# Antibody Fv variants against the anti-sigma F factor antagonist

Target, the anti-sigma F factor antagonist from Bacillota: MLLETEKVDNSLIVKIKGELDLLTAETFRNLVERAITAEKAQHLILDLEHVDFIDSSGLGVILGRYRRIREQGGNMAIVGVKPHVKRVLELAGILGIVKVYHQTEQALQEVN

Starting Fv: VH: QVQLQQSDAELVKPGASVKISCKASGYDFIYFFMHWVKQKPEQGLEWIGYILAYYDITKYNEKFKGKATLTADKSSSTAYMQLNSLTSEDSAVYFCKMELTEYWGQGTTLTVSS VL: DIVMTQSQKFMSTSLGNRVSVTCKASQNVDEELAWFQQKPGQSPKTLIYSADVRFSGVPDRFTGSGSGTDFTLTINNVQSEDLAEYFCQQHYGGQFTFGGGTKLEIK

Structure prediction before any mutation:
């Protein structure tokens, strides 16, 4: 799993390459939390364009980041999900909690 | 609608093996982890392991390594659990469970009796 | 192994009351905790995952809270259909362990 981060205004964009699953969830949580704290980001955008697979551990850490962001008054969005990943999010009920957009630019507008 | 249909109850002798099936329908089987859980009367739940057909990945509770073998058939959307060298301690209800959802199979009762 | 402890094996309450079921992990599991409901003779049903996220179709009266090692399932306005056994489960360490369960009764 590779993680790339970029701060745009008050939003942290996190691009994930690989799987977000049992094997990677702890690493993802730690890296994202350090990036949010170091950049003093208010909002979080997860770019899942290069994510082929997500399991309940991956969902758990995504929702943990949503909870973390919400508690500080920020918003969270997801972008770039592949169709099968989107179906996983849909069946797990995530689409009613975290908004999903096609492109980062849309998400940046909506979280502010 | 999502359904997990498990095979019928089994009555087997000590030392034998049994293969329990869990047929999934209503979703894309290969993208969800399928877990197996053991429940003995009055003893709660034990996690056995999971399988992901997309990557052909398995993970086992250390207590069940050598006891349980998890497989899947992508074409029939069916997960299998084989239990080997059965003893009376293996008598239990076994559930399959679809990760990331509320769905559990109906359970398969295994009775190991001489 | 991460041991999950539900210290109350049995709890009694009355219809309409608020009840809290607790679960303690032997070490940090962050928010990676789920709650299950099992009615007599039935399969378990998932209520809550990621500590505080209600699964689709679960009534609002079920709420989860906690992180780290201490977790609570709260049932507000207890209904007759809430009579069941409740289990917690973690999957933080790559091994999925369950709590021993808490049976809820109405007096």
């Amino acid at each position: 799993m590779l993680l790339e981060t970029e701060k745009v205004d008050n939003s942290l964009i996190v691009k994930i390459k690989g799987e977000l699953d049992l094997l990677t969830a702890e690493t993802f949580r730690n890296l994202v939390e350090r990036a949010i704290t170091a950049e003093k980001a208010q909002h979080l955008i997860l770019d899942l364009e290069h994510v082929d697979f997500i399991d309940s551990s991956g969902l758990g850490v995504i929702l943990g980041r949503y909870r973390r962001i919400r508690e500080q008054g920020g918003n969270m969005a997801i972008v770039g999900v592949k169709p099968h990943v989107k179906r996983v999010l849909e069946l797990a009920g995530i689409l009613g909690i975290v908004k999903v957009y096609h492109q980062t630019e849309q998400a940046l507008q909506e979280v502010n | 609608q999502v359904q997990l249909q498990q095979s019928d109850a089994e009555l087997v002798k000590p030392g034998a093996s049994v293969k329990i099936s869990c047929k999934a329908s209503g979703y894309d089987f290969i993208y969800f982890f399928m877990h197996w859980v053991k429940q003995k009367p009055e003893q709660g739940l034990e996690w056995i392991g999971y399988i992901l057909a997309y990557y052909d990945i398995t993970k086992y509770n250390e207590k069940f390594k050598g006891k349980a073998t998890l497989t899947a058939d992508k074409s029939s959307s069916t997960a299998y659990m084989q239990l080997n060298s059965l003893t009376s301690e293996d008598s239990a209800v076994y559930f399959c469970k679809m990760e990331l959802t509320e769905y559990w199979g109906q359970g398969t009762t295994l009775t190991v009796s001489s | 192994d991460i041991v999950m402890t539900q210290s109350q094996k049995f709890m009694s309450t009355s219809l309409g009351n608020r009840v809290s079921v607790t679960c303690k992990a032997s070490q940090n599991v962050d928010e990676e905790l789920a709650w299950f409901q099992q009615k007599p003779g039935q399969s378990p049903k998932t209520l809550i995952y990621s500590a505080d996220v209600r699964f689709s179709g679960v009534p609002d009266r079920f709420t989860g809270s906690g992180s780290g090692t201490d977790f609570t399932l709260t049932i507000n306005n207890v209904q007759s259909e809430d009579l069941a056994e409740y289990f917690c489960q973690q999957h933080y360490g790559g091994q999925f362990t369950f709590g021993g369960g808490t049976k809820l009764e109405i007096k």

The target site combined helical residues, including S56, L63, R67, V88 and L91, with loop residues such as E19, D21 and F53. All structures and binding effects came from scored computer models, not measurements. Numbering runs sequentially along each chain, and residues without a VH or VL label belong to the target.

Each round made swaps in the reference, the best design so far. The first reference was the starting Fv, which had no reliable modelled placement on the target.

## Round 1: VH Y31I, VL D30W

Swapping Y to I at VH position 31 (CDR-H1) and D to W at VL position 30 (CDR-L1) was predicted to impair binding. Both sites became greasier, but neither design docked reliably, so contacts offered no explanation.

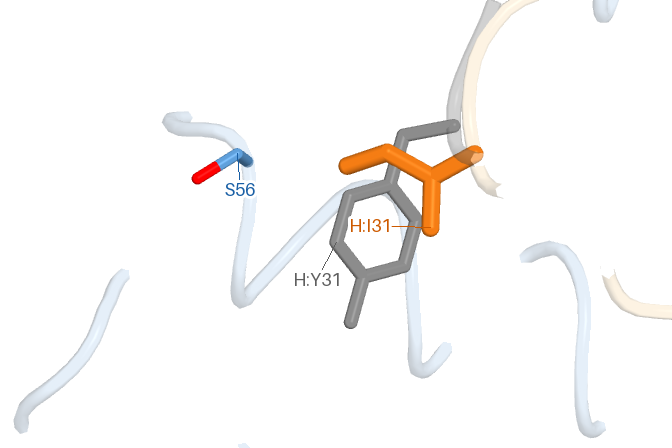
VH Y31I near target S56, with the old binder laid onto the new pose (old side chain gray, new orange, target residues blue). Here and below, any dashes link polar atoms that lie close in one sampled model; the description keeps to bonds found in a majority of the models.

## Round 2: VH F32S, VL E31L

F to S at VH position 32 (CDR-H1), with E to L at VL position 31 (CDR-L1), was disfavored by the calculation. An aromatic ring and a negative charge were removed, and the placement stayed uncertain.

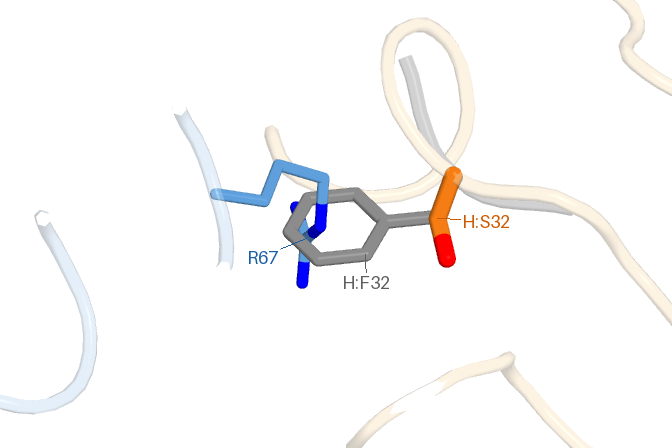
VH F32S near target R67, with the old binder laid onto the new pose.

## Round 3: VH Y27V, Y54E

In VH, Y to V at position 27 (CDR-H1) and Y to E at position 54 (CDR-H2) were expected to hurt. With no dependable pose, the cost could not be traced to either lost ring.

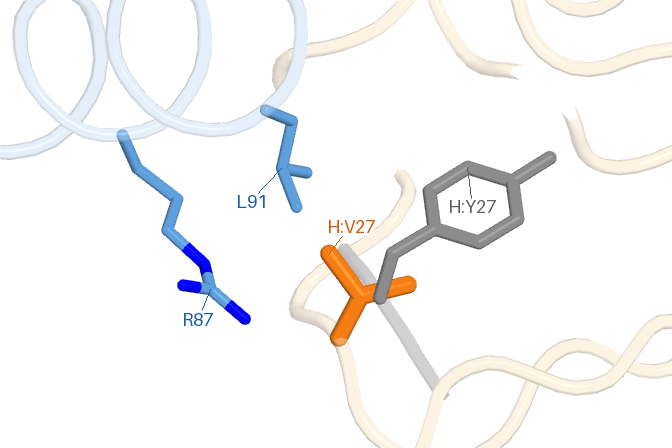
VH Y27V with target R87 and L91.

## Round 4: VH F32V, E99N

The VH swaps F to V at position 32 and E to N at position 99 (CDR-H3) were predicted to impair binding. Shrinking one side chain and neutralizing the other left the docking unresolved.

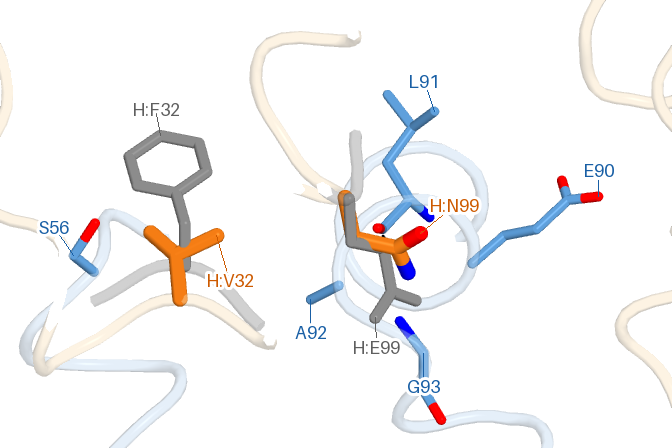
VH E99N and F32V near target S56, L91 and A92, with the old binder laid onto the new pose.

## Round 5: VH L100A, VL H91T

The calculation disfavored L to A at VH position 100 (CDR-H3) combined with H to T at VL position 91 (CDR-L3). These smaller residues yielded no trustworthy interface, and the starting Fv remained the reference.

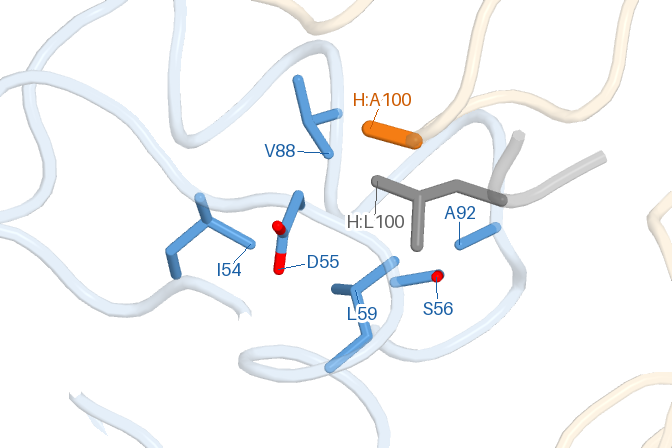
VH L100A with target D55, S56 and L59.

## Round 6: VH Y55R, L100S

In VH, Y to R at position 55 (CDR-H2) and L to S at position 100 were predicted to improve binding. A defined pose emerged, in which VH R55 formed a salt bridge with E19 and VH S100 hydrogen-bonded to the S56 backbone. A cation plausibly suited the acidic loop, and a small hydroxyl the exposed backbone, though neither was tested alone. Both entered the reference.

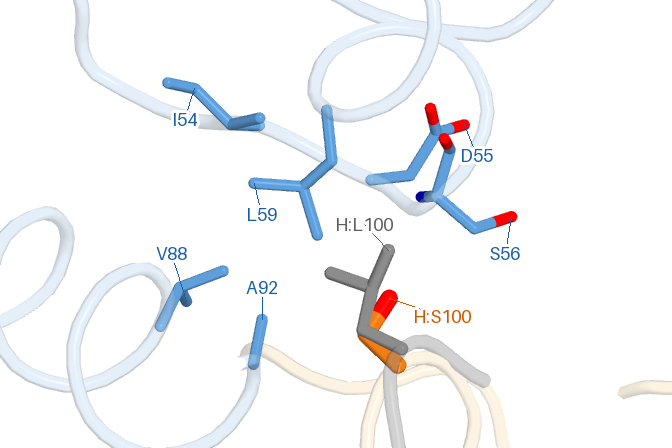
VH L100S with target D55, S56 and L59.

## Round 7: VL F55Q, H91F

In VL, F to Q at position 55 (CDR-L2) and H to F at position 91 were expected to hurt substantially. VL F55 had rested against A92, while VL H91 only grazed S56. The variant had no reliable pose, perhaps because glutamine replaced that nonpolar contact poorly.

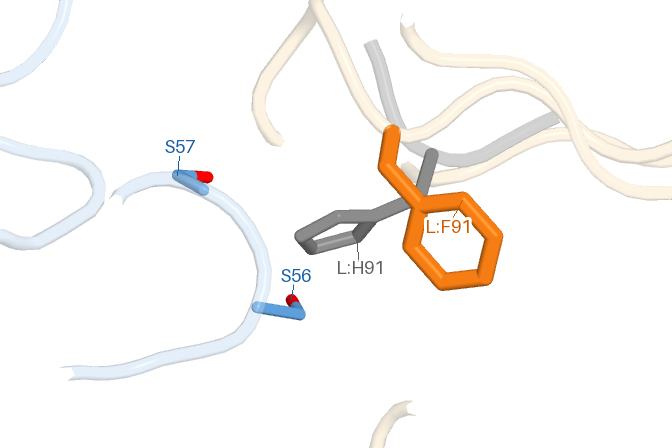
VL H91F with target S56 and S57.

## Round 8: VH G26Y, VL D52Q

G to Y at VH position 26 (CDR-H1), with D to Q at VL position 52 (CDR-L2), was strongly disfavored by the calculation. The VH G26 backbone had hydrogen-bonded to R87, and VL D52 had formed a salt bridge with R67. Docking became uncertain: tyrosine may have constrained the backbone, and neutral glutamine could not preserve an ion pair.

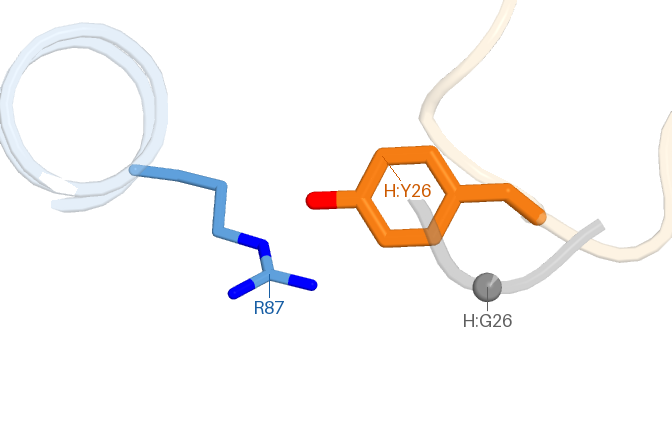
VH G26Y near target R87, with the variant laid onto the earlier design's pose.

## Round 9: VH F32Y, Y50F

The VH swaps F to Y at position 32 and Y to F at position 50 (CDR-H2) were predicted to impair binding severely. VH F32 had nestled against V88 and L91, whereas VH Y50 only brushed L22. The defined pose disappeared, possibly because the added hydroxyl fitted poorly in that hydrophobic patch.

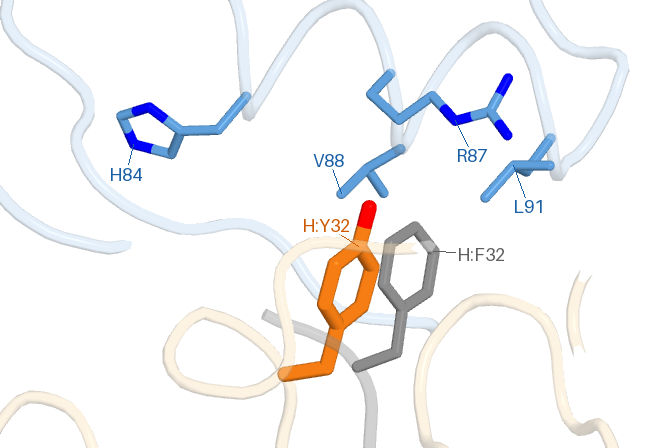
VH F32Y with target H84, R87, V88 and L91.

## Round 10: VH L52I, M98Q; VL D52E, G94D

This round combined L to I at position 52 (CDR-H2) and M to Q at position 98 (CDR-H3) in VH with D to E at position 52 and G to D at position 94 (CDR-L3) in VL. The set was expected to hurt greatly.

VH L52 had contacted F53 and VL D52 had paired with R67, while VH M98 and VL G94 skimmed L91 and L22, respectively. No reliable pose survived, even with the charge at VL position 52 preserved, and no single cause could be assigned.

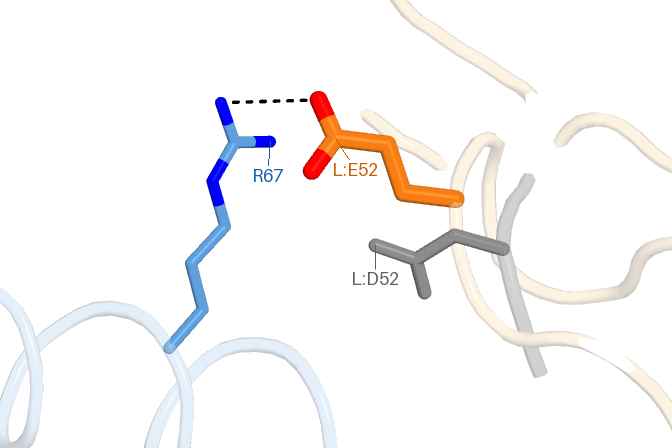
VL D52E with target R67.

## Round 11: VH F33P, M34I, I57E; VL H91F

VH received F to P at position 33 and M to I at position 34 (both CDR-H1), plus I to E at position 57 (CDR-H2), while VL received H to F at position 91. The calculation strongly favored the set.

Proline gave up the packing of VH F33 against F53 and D55. VH positions 34 and 57 had no persistent target contact before or after, and VL position 91 still just grazed S56. The gains lay nearby: VH Y54 hydrogen-bonded to E19, and VH R55 added a salt bridge with D21 and packing against F53. The swaps may have let CDR-H2 settle closer, and all were carried forward. The presence of VL F91 here also pointed, tentatively, to the loss of VL F55 as the problem in round 7.

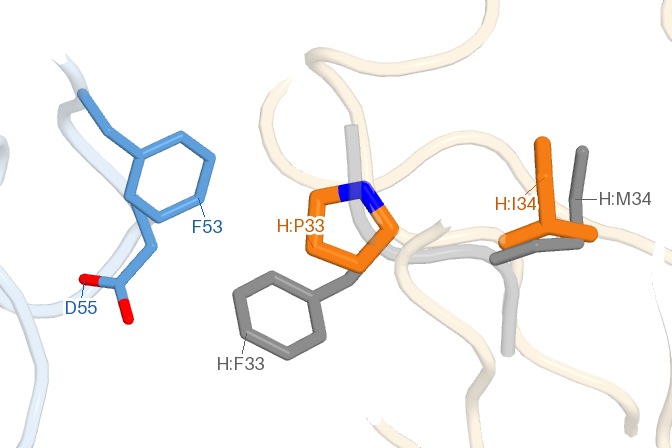
VH F33P and M34I with target F53 and D55.

## Round 12: VH Y31K, Y103H

In VH, Y to K at position 31 and Y to H at position 103 (CDR-H3) were predicted to impair binding sharply. VH Y31 had leaned on H84, and VH Y103 had lightly met L91. The variant could not be placed reliably, perhaps because flexible lysine lacked the ring's flat packing surface.

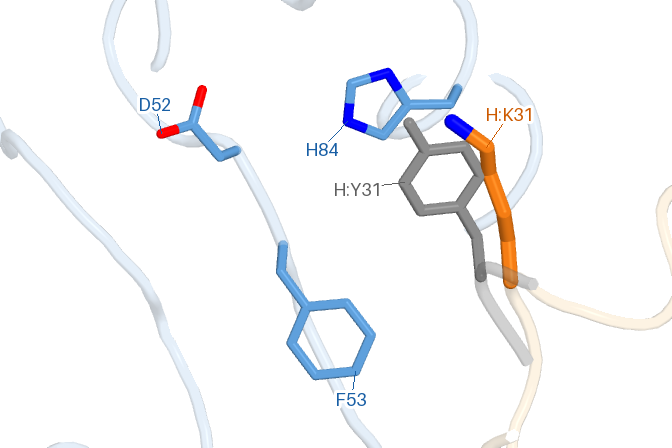
VH Y31K with target D52, F53 and H84.

## Round 13: VL E32F, V53F

In VL, E to F at position 32 (CDR-L1) and V to F at position 53 (CDR-L2) were expected to help. Where VL E32 had only brushed S57, the new ring lay against G60 and V61; glycine, lacking a side chain, leaves room for one. VL F53 kept valine's contacts with L63 and I97 and also reached Y66 and R67. The broader packing apparently outweighed a lost hydrogen bond from VL S50 to R67, and this variant became the reference.

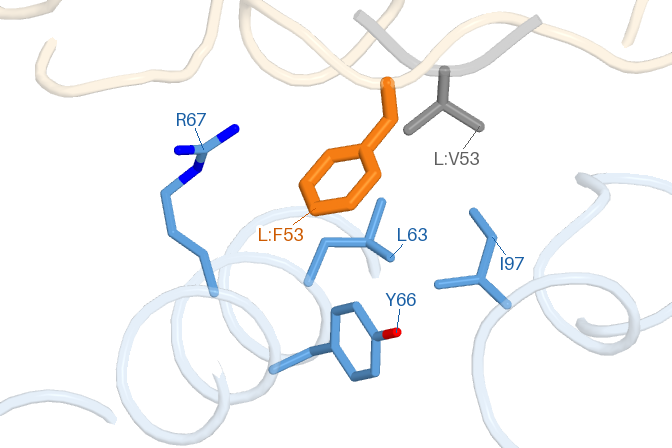
VL V53F with target L63, Y66, R67 and I97.

## Round 14: VH Y27S, VL F32Y

Y to S at VH position 27, with F to Y at VL position 32, was disfavored by the calculation. Serine, like tyrosine, only skimmed R87 and L91. VL Y32 kept G60 but lost V61, and VL F53 exchanged Y66 for G93. The added hydroxyl may have shifted the packing, a cost that the restored hydrogen bond between VL S50 and R67 did not appear to offset.

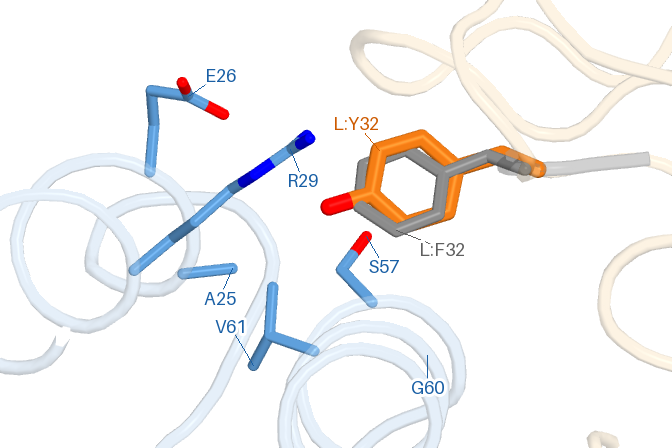
VL F32Y with target R29, S57, G60 and V61.

## Round 15: VH S100N, VL G94E

S to N at VH position 100 and G to E at VL position 94 were expected to hurt considerably. VH S100 had by then only light contacts around S56, whereas asparagine pressed against S56 and L59. VL position 94 still grazed L22, and VH F32 gained contact with R87. These contacts did not explain the large predicted loss.

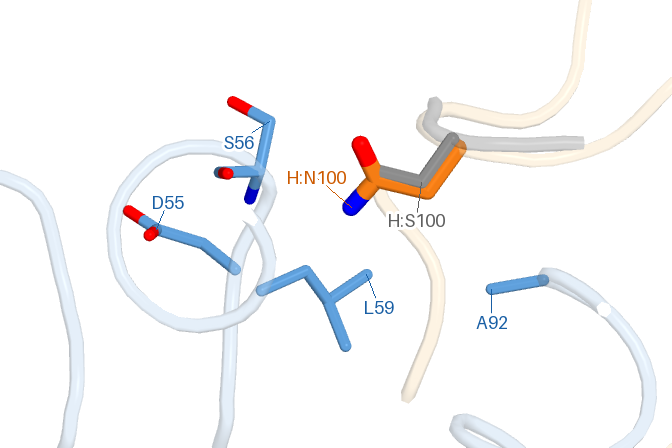
VH S100N with target D55, S56, L59 and A92.

## Round 16: VH Y54G, VL Y49R

The calculation strongly disfavored Y to G at VH position 54 together with Y to R at VL framework position 49. Glycine forfeited the hydrogen bond to E19 and the packing on F53, and VH R55 lost its salt bridge with D21. VL R49 retained tyrosine's contact with L63, reached L59 and hydrogen-bonded to the A92 backbone, but put a charge among nonpolar residues. Either swap could have contributed.

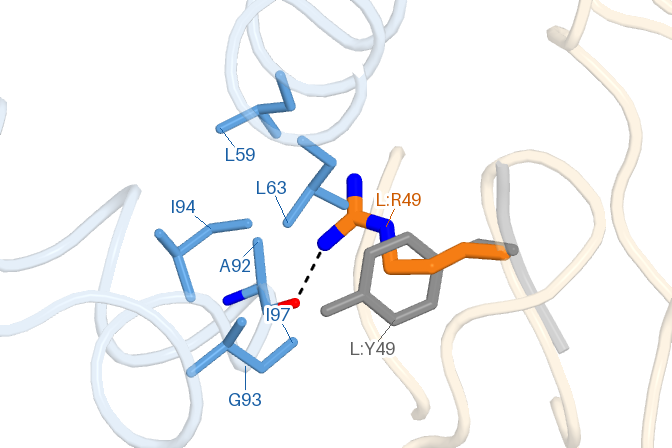
VL Y49R with target L59, L63, A92 and I97.

## Round 17: VH Y31K, F32V

In VH, Y to K at position 31 and F to V at position 32 were predicted to impair binding markedly. Lysine kept the H84 contact and hydrogen-bonded to the D52 backbone, while VH Y103 gained packing on L91. Valine, however, lost L91 and scarcely reached V88, suggesting that it was too short to cover the patch.

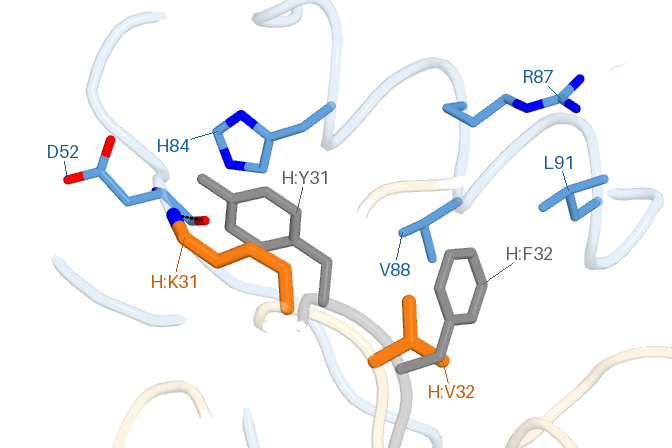
VH Y31K and F32V with target D52, H84, V88 and L91.

## Round 18: VH F32E, L52M

The VH swaps F to E at position 32 and L to M at position 52 were expected to hurt badly. Methionine preserved the contact with F53, and VH S100 regained its hydrogen bond to the S56 backbone. Glutamate lost L91 and only brushed V88, making a charge in place of the ring the likelier cause.

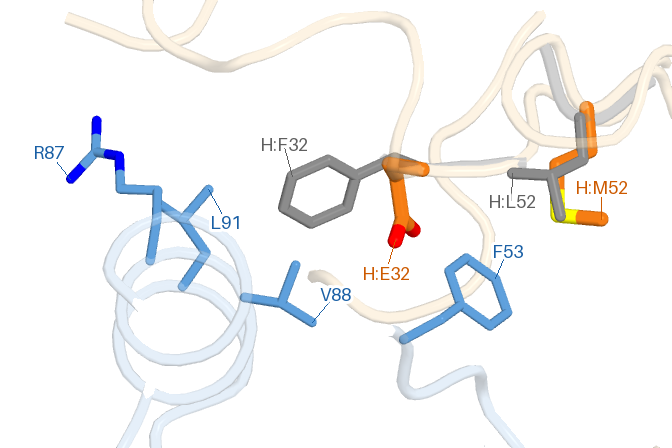
VH F32E and L52M with target F53, V88 and L91.

## Final design and target preferences

The round 13 design was the best overall, with a confidently modelled interface and far better predicted binding than the start. It carried VH P33, I34, R55, E57 and S100, and VL F32, F53 and F91.

Final Fv: VH: QVQLQQSDAELVKPGASVKISCKASGYDFIYFPIHWVKQKPEQGLEWIGYILAYRDETKYNEKFKGKATLTADKSSSTAYMQLNSLTSEDSAVYFCKMESTEYWGQGTTLTVSS VL: DIVMTQSQKFMSTSLGNRVSVTCKASQNVDEFLAWFQQKPGQSPKTLIYSADFRFSGVPDRFTGSGSGTDFTLTINNVQSEDLAEYFCQQFYGGQFTFGGGTKLEIK

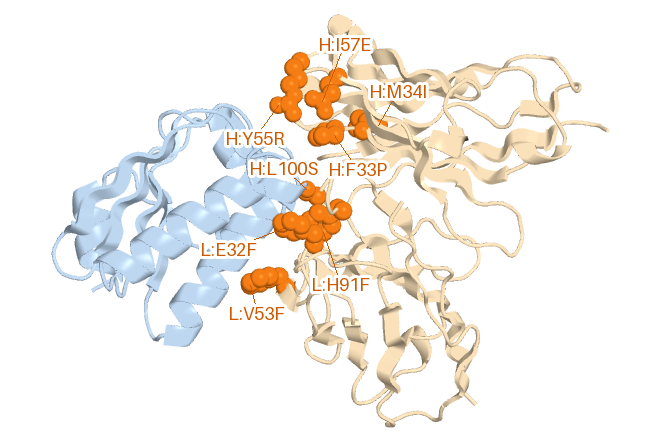
The final complex, with the target pale blue, the binder pale orange and side chains that differ from the start as orange spheres.

The predictions favored aromatic cover on the target's helices: VH F32 on V88 and L91, VH Y31 on H84, VL F32 on G60 and V61, VL F53 around L63, Y66 and I97, VL Y49 on L63, and VL F55 on A92. At the loops, they favored arginine at VH position 55 against E19 and D21, supported by the hydrogen-bonding VH Y54, with VH P33 and L52 against F53.

In the final model, acidic VL D52 paired with R67, and VL D30 and E31 with R29. The VH G26 backbone met R87, and VH E99 hydrogen-bonded to S56 despite a nearby like charge on D55.

The predictions argued against any tested replacement of VH F32, even tyrosine, against removing the VH Y31 or Y54 rings, and against altering VL D52 or enlarging VL G94. Because swaps always came in groups, these single-position preferences remained inferences.